# Mutating a nanobody against an FHA domain-containing protein

The target was an FHA domain-containing protein from Pseudomonadota.

Target sequence: MAILAQLVDDVVVSKFDLKPGQLTIGRHPDNDVMIDDISVSGHHAVIEVVSSKYLDGALEFFIVDKGSKNGTFINEQSVNERERLVDGDVVRLAWNKFKLIDDGGNQLASTAHVLQ

Starting nanobody, numbered sequentially along the chain: QVQLQESGGGLVQAGGSLRLSCTTSGFTISTSLLSWFRQAPGEEREFVGAILGPGGRTDYADSVEGRFTISRDNAKNTFYLQMNSLKTEDTAVYYCARREQLSKGLTFSKSDTVWGQGTQVTVSS

A model of the two together, with the target as the first chain:
Amino acid sequence: MAILAQLVDDVVVSKFDLKPGQLTIGRHPDNDVMIDDISVSGHHAVIEVVSSKYLDGALEFFIVDKGSKNGTFINEQSVNERERLVDGDVVRLAWNKFKLIDDGGNQLASTAHVLQ
Amino acid sequence: QVQLQESGGGLVQAGGSLRLSCTTSGFTISTSLLSWFRQAPGEEREFVGAILGPGGRTDYADSVEGRFTISRDNAKNTFYLQMNSLKTEDTAVYYCARREQLSKGLTFSKSDTVWGQGTQVTVSS
Repeated sequence: MAILAQLVDDVVVSKFDLKPGQLTIGRHPDNDVMIDDISVSGHHAVIEVVSSKYLDGALEFFIVDKGSKNGTFINEQSVNERERLVDGDVVRLAWNKFKLIDDGGNQLASTAHVLQ
Repeated sequence: QVQLQESGGGLVQAGGSLRLSCTTSGFTISTSLLSWFRQAPGEEREFVGAILGPGGRTDYADSVEGRFTISRDNAKNTFYLQMNSLKTEDTAVYYCARREQLSKGLTFSKSDTVWGQGTQVTVSS
């Protein structure tokens, strides 16, 4: 199970489910997640969620900056175009912070596979 | 119960005008994200426009900008889509929809959308 958790003053205030496909984020109401903040571009970023070809049931995450005016960041490092996200990463769109939480998918199965 | 019901759909000639109404109950419309979507046969539901917040800020899809106008009447719990200069490409089932603002973050999720039943708009050439 994976979510994108919105942080305000380091407190989770909203949660958005991450399912295979894309999650569009921006100020325009057509986005899957609309942010009502003028500093956010209309179509700011996309989170891509793909099923892992290496681990059944596991998800891989990427963030794509769509040419935003005020930038997209992972752990305060600028995203140029497309970057991988992992559990615990903090994503910032302009001044709006989110945390990727991937707490469940086949972690036990992954451990078993690695031991061989 | 959150409820939305569209009315005002019908047949209209290209170049004509039509006004859709969405009557609502069970929520405060002045603080909600109120939207119109449409769906043509065999296509995905597409965004048309929205009105948000006490200030009534509106946003529209590029394909309808300048031709469609959203307004609302808070006292009647109703919001509207005024469609002008209609084209055959505007033929679709039109849905009104509502999203509630998620807490302090000033965000809205499309997955939390509550939909009306839809009303058919047919634009003939």

Every structure and effect reported here was computed, not measured.

## Asp59 to Trp, Lys110 to Arg

In the binder, Asp59 of CDR2 rested against target Pro29, while Lys110 of CDR3 salt-bridged target Asp30 and touched Asp32. The two mutations gave a predicted tighter binder, which became the template. Trp59 covered target His28, Pro29 and Met34, and Arg110 bridged both aspartates, although binder Leu52 eased off target Asp36. Broader packing or the extra charge pair could have helped.

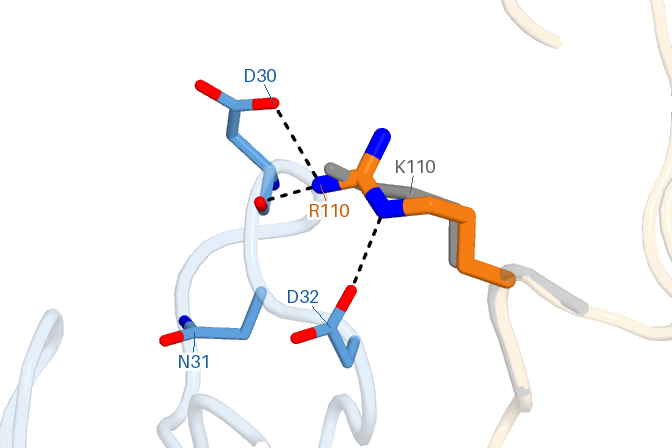
Lys110 to Arg, with the old side chain gray, the new one orange, and target Asp30, Asn31 and Asp32 blue. Dashes in these pictures mark polar contacts in a single prediction; the discussion ignores those that don't recur across predictions.

## Gly105 to Asn, Thr107 to Val

Both CDR3 residues hydrogen-bonded to target Gln6, glycine through its backbone, and Thr107 also touched target Phe16 and Ile35. This design was predicted to bind worse than the template. Valine kept the packing but had no hydroxyl, and Asn105 only grazed the target. Losing both bonds to Gln6 probably mattered.

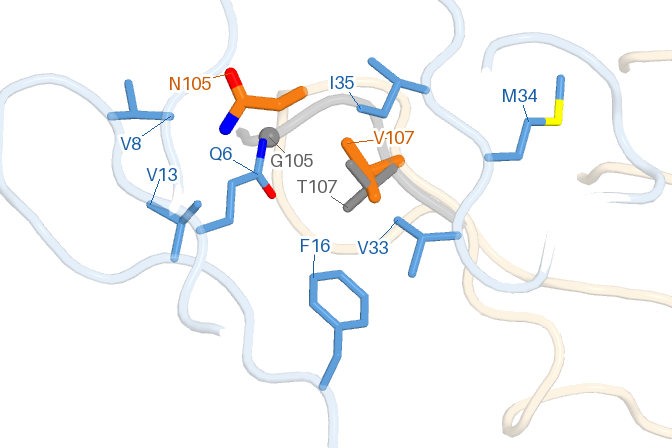
Gly105 to Asn and Thr107 to Val near target Gln6, Phe16 and Ile35.

## Leu33 to Asn, Leu106 to Phe

Leu33 in CDR1 lay against target Pro29 and Met34, while Leu106 in CDR3 shared a backbone hydrogen bond with target Asp36. The design was dropped, with far weaker predicted binding. No reliable pose emerged to explain why, though polar asparagine may have suited that hydrophobic patch poorly.

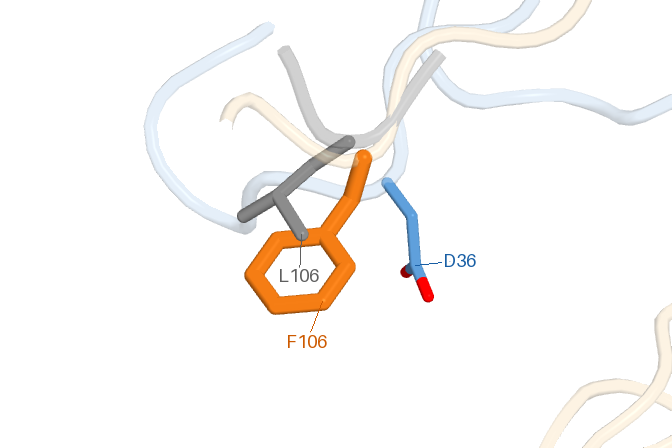
Leu106 to Phe beside target Asp36.

## Ala50 to Ile, Phe108 to Leu

Ala50 in CDR2 touched target Pro29, and Phe108 in CDR3 held target Met34 through packing and a backbone hydrogen bond. The mutations made the modelled binding far looser than the template's. The binder's placement was uncertain, so crowding by isoleucine and loss of the aromatic ring remained only possible causes.

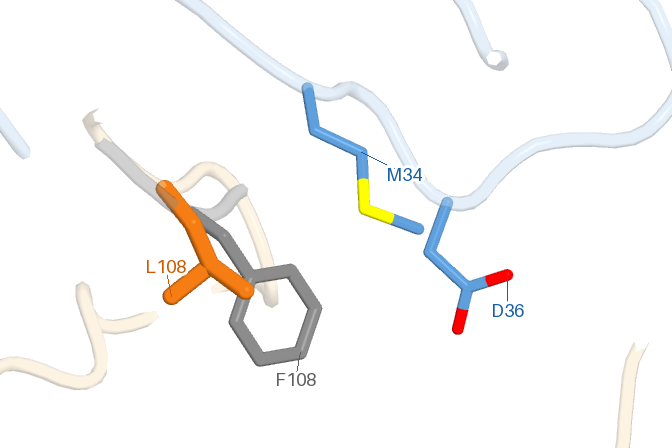
Phe108 to Leu near target Met34 and Asp36.

## Phe108 to Val, Arg110 to Asp

Binder Phe108 sat on target Met34, and Arg110 paired with target Asp30 and Asp32. Here the prediction was much worse binding, and no dependable pose was found. Aspartate plausibly repelled the acidic target loop, while valine offered less packing surface.

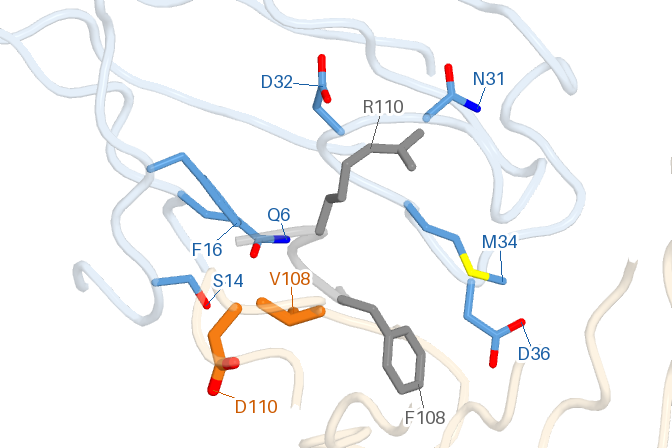
Phe108 to Val and Arg110 to Asp, laid onto the template's pose near target Asp32 and Met34.

## Leu52 to Met

Leu52 in CDR2 only brushed target Asp36. This mutation was a keeper: predicted binding improved, and the design became the template. Met52 packed against target Met34 and Asp36, probably because its longer, unbranched side chain reached further across the surface.

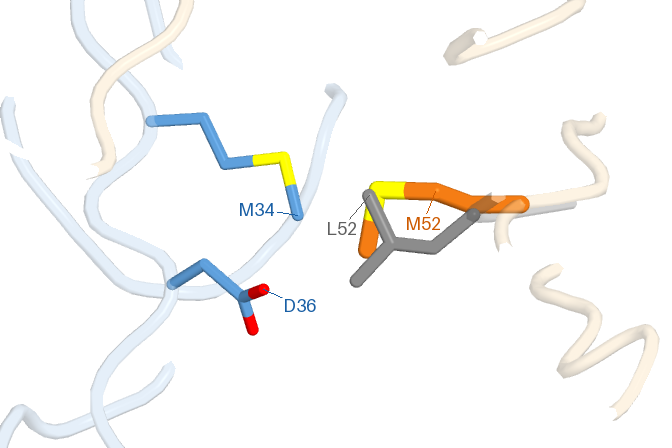
Leu52 to Met beside target Met34 and Asp36.

## Arg110 to Lys

Binder Arg110 now salt-bridged target Asp32 and hydrogen-bonded to the backbones of Asp30 and Asp32. Lysine left predicted binding about the same, so the template kept arginine. The salt bridge vanished while the other contacts survived, suggesting that it added little. Indirectly, this pointed to Trp59 as the likelier source of the first design's gain.

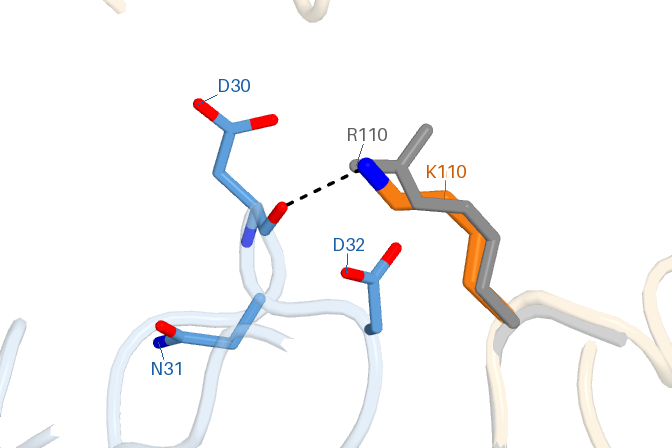
Arg110 to Lys beside target Asp30, Asn31 and Asp32.

## Leu33 to Asp, Leu106 to Glu, Arg110 to Lys

Binder Leu33 touched target Pro29 and Met34, Leu106 bonded to target Asp36, and Arg110 held target Asp30 and Asp32. This design was expected to bind far worse. It adopted a different pose, with Asp33 near target Asp9 and Asp10 and Glu106 paired with target Lys15. Since lysine alone had been tolerated, the new acids probably clashed with the original hydrophobic and acidic site.

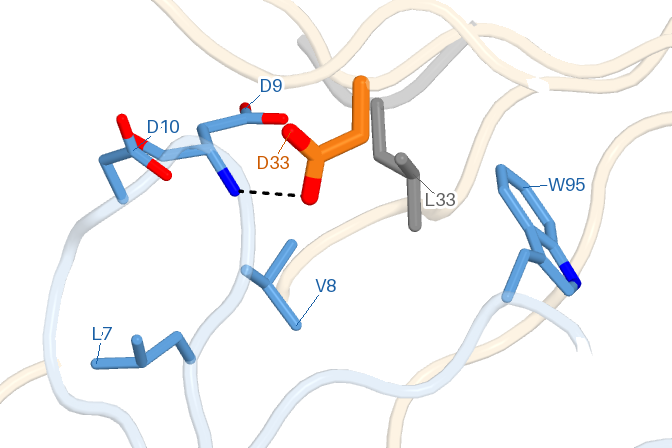
Leu33 to Asp, with the old binder laid onto the new pose near target Asp9, Asp10 and Trp95.

## Arg99 to Trp, Gly105 to Arg

In CDR3, Arg99 hydrogen-bonded to the backbone of target Pro29, and Gly105 to target Gln6. The design was discarded, its predicted binding much weaker. Trp99 merely leaned on Pro29, Arg105 skimmed target Asp36, and binder Thr107 left target Ile35. Contacts gained elsewhere apparently could not replace the two lost hydrogen bonds.

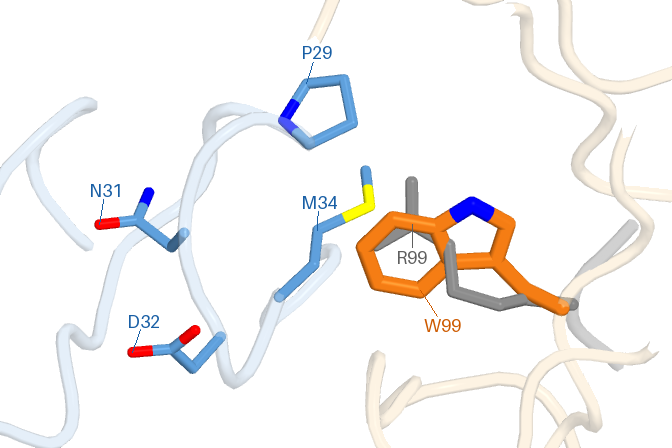
Arg99 to Trp near target Pro29, Asn31 and Met34.

## Arg99 to Ile, Phe108 to Leu

Binder Arg99 bonded to target Pro29, and Phe108 lay against target Met34. Together the mutations produced a far looser predicted binder. With no trustworthy pose, the cause was unclear, but isoleucine could not donate arginine's hydrogen bond and leucine lacked phenylalanine's broad face.

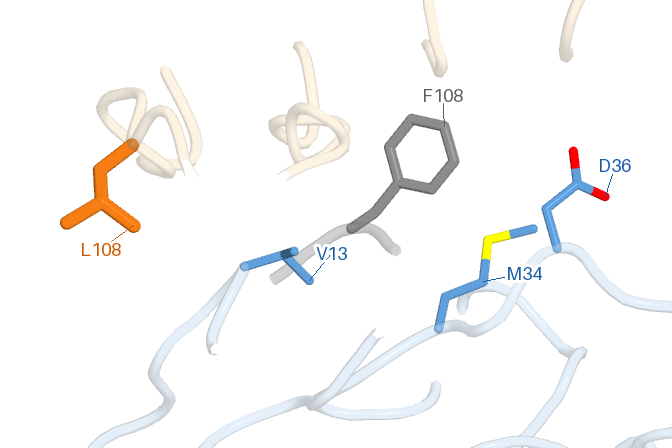
Phe108 to Leu, laid onto the template's pose near target Val13, Met34 and Asp36.

## Gln101 to Pro, Leu106 to Tyr, Thr107 to Met

Binder Gln101 had no stable target contact, Leu106 made its backbone bond to target Asp36, and Thr107 bonded to target Gln6 and touched Ile35. The prediction was better binding, and this design became the template.

Tyr106 kept the backbone bond, packed on target Ile35 and hydrogen-bonded to Gln6 and Asn96. Met107 spread across target Gln6, Phe16, Ile35, Asn96 and Phe98, a largely hydrophobic patch suited to its flexible chain. These contacts probably outweighed the bonds to Gln6 lost at binder positions 105 and 107. Pro101 made no lasting contact but may have stiffened the loop; no mutation's share was isolated.

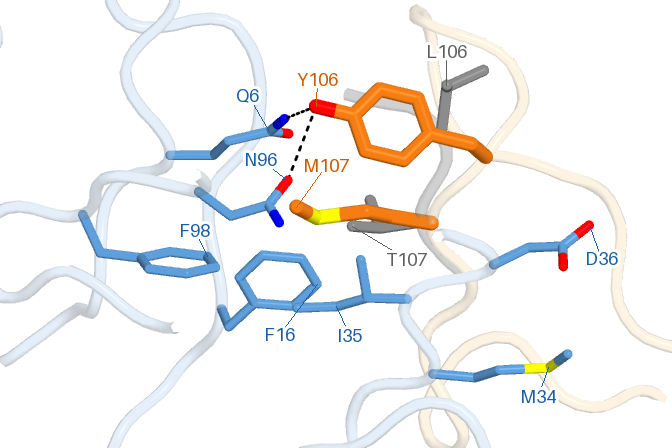
Leu106 to Tyr and Thr107 to Met near target Gln6, Phe16, Ile35, Asn96 and Phe98.

## Met107 to Trp, Ser109 to Asn

Binder Met107 occupied that patch, and Ser109 touched target Phe16. The design was set aside, with far worse predicted binding. Both replacements kept their partners, and Trp107 added target Val33. However, binder Ser103 and Lys104 left target Val13, and Tyr106 lost its bond to target Gln6, suggesting that extra bulk displaced the loop.

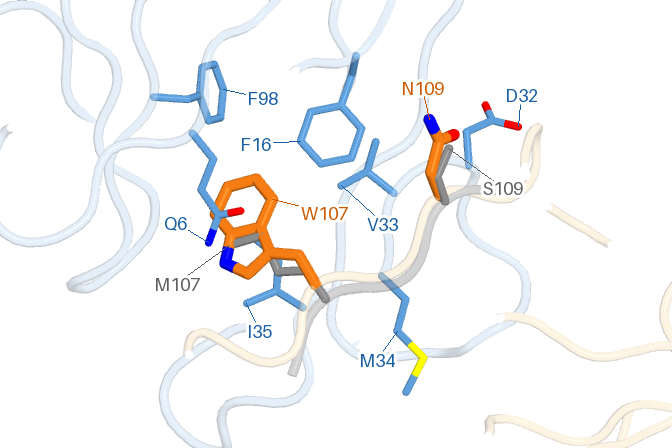
Met107 to Trp and Ser109 to Asn near target Phe16, Val33 and Phe98.

## Pro54 to Ile, Met107 to Ile, Phe108 to Gly

Pro54 in CDR2 had no persistent contact, Met107 covered the patch around target Ile35, and Phe108 held target Met34. The mutations loosened modelled binding greatly. The loop slipped by one residue: Ile107 took over the backbone bond to target Met34, and Gly105 the one to target Asp36. Neither Ile54 nor Gly108 engaged steadily. Removing the phenylalanine anchor may have allowed the slip.

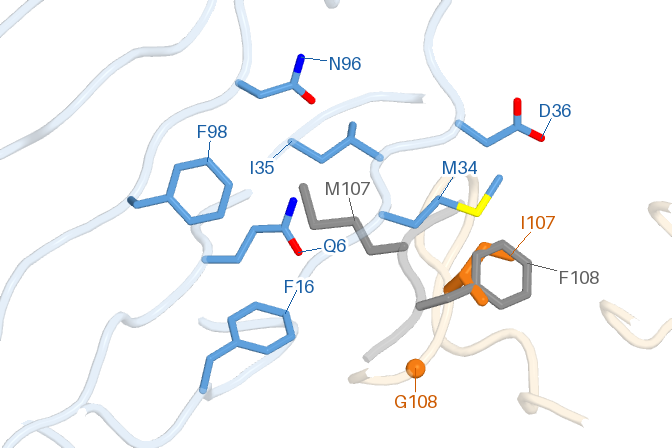
Met107 to Ile and Phe108 to Gly near target Met34, Ile35 and Asp36.

## Leu102 to Tyr

Leu102 in CDR3 rested on target Phe16. This single mutant was predicted to bind much worse. Tyr102 touched target Ser14 as well as Phe16, but binder Ser103 and Lys104 again lost target Val13. The larger ring probably pushed its neighbours off that strand.

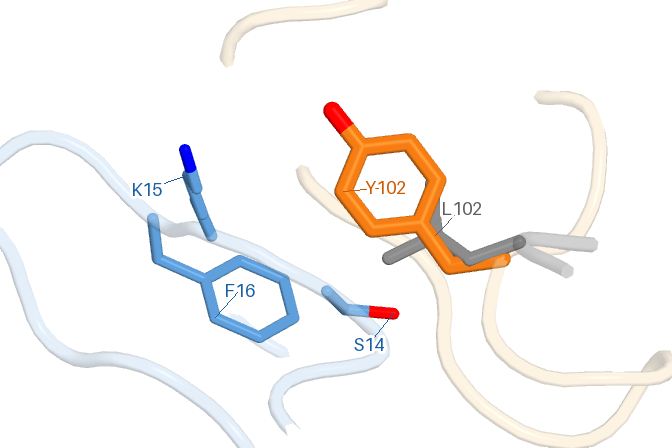
Leu102 to Tyr beside target Ser14, Lys15 and Phe16.

## Trp59 to Asp, Tyr106 to Phe

Binder Trp59 covered target His28, Pro29 and Met34, while Tyr106 hydrogen-bonded to target Gln6 and Asn96. The design was dropped for a large fall in predicted binding. Asp59 no longer reached Met34, and Phe106, lacking the hydroxyl, lost both bonds. Either loss could have been responsible.

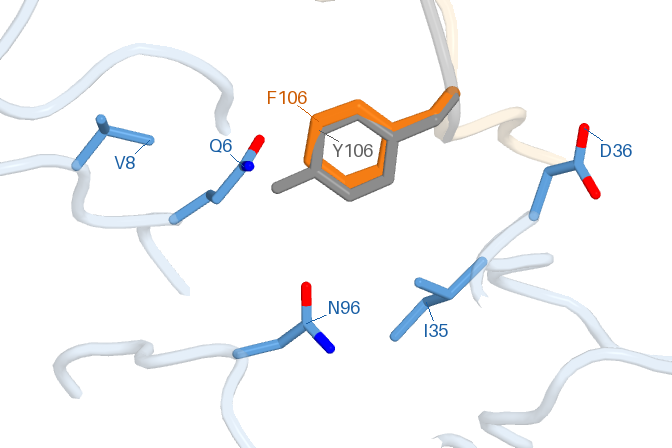
Tyr106 to Phe near target Gln6, Ile35, Asp36 and Asn96.

## Trp59 to Asp, Leu102 to Thr, Met107 to Ile

Binder Trp59 lay over target His28, Pro29 and Met34, Leu102 on target Phe16, and Met107 across the neighbouring patch. The result was a far looser binder by prediction. Thr102 gained a hydrogen bond to target Ser14, but Asp59 lost target Met34 and Ile107 lost target Asn96. Reduced packing plausibly outweighed the new bond.

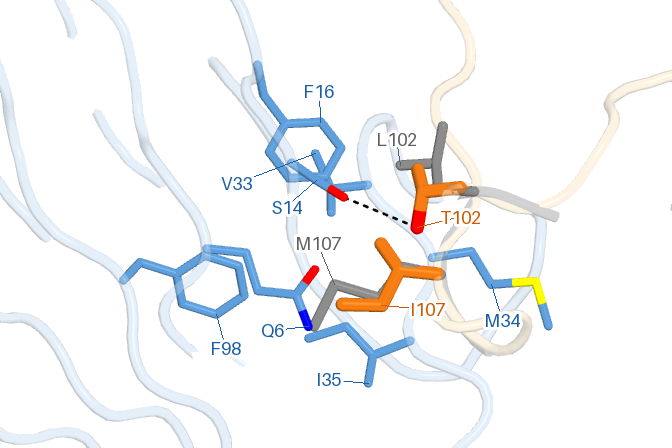
Leu102 to Thr and Met107 to Ile near target Ser14, Phe16 and Ile35.

## The final design and what the target wants

The best design carried Leu52 to Met, Asp59 to Trp, Gln101 to Pro, Leu106 to Tyr, Thr107 to Met and Lys110 to Arg. It was predicted to bind far better than the start, with a confidently modelled interface, although Met52 was no longer a steady contact.

Final sequence: QVQLQESGGGLVQAGGSLRLSCTTSGFTISTSLLSWFRQAPGEEREFVGAIMGPGGRTWYADSVEGRFTISRDNAKNTFYLQMNSLKTEDTAVYYCARREPLSKGYMFSRSDTVWGQGTQVTVSS

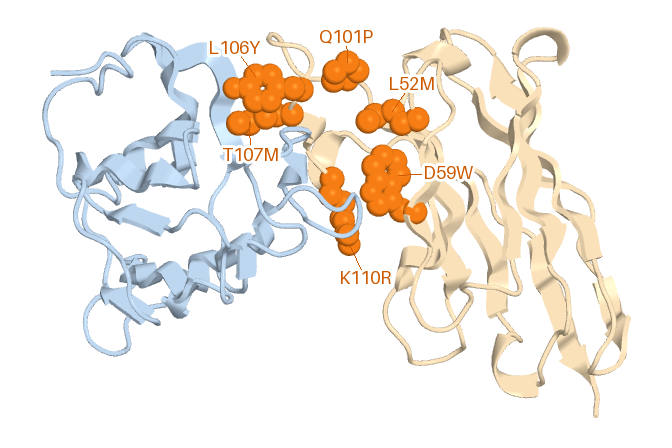
The final complex, with the target pale blue, the binder pale orange and side chains differing from the start as orange spheres.

The predictions favored a CDR3 whose backbone at 106, 108 and 110 paired with target Asp36, Met34 and Asp32. Along it, they preferred a hydroxyl-bearing ring at 106, flexible methionine at 107, phenylalanine at 108, and arginine or lysine at 110. Around target Pro29, they favored hydrophobic cover from binder Leu33, Phe47, Ala50 and Trp59, plus a hydrogen bond from Arg99. Most of these preferences came from combined mutations, and Phe47 was never varied.

The predictions disfavored designs that added acids facing this already acidic site, shrank binder residue 108, or placed bulky rings at 102 or 107. Extra contacts did not appear to pay when they cost CDR3 its hold on target Val13.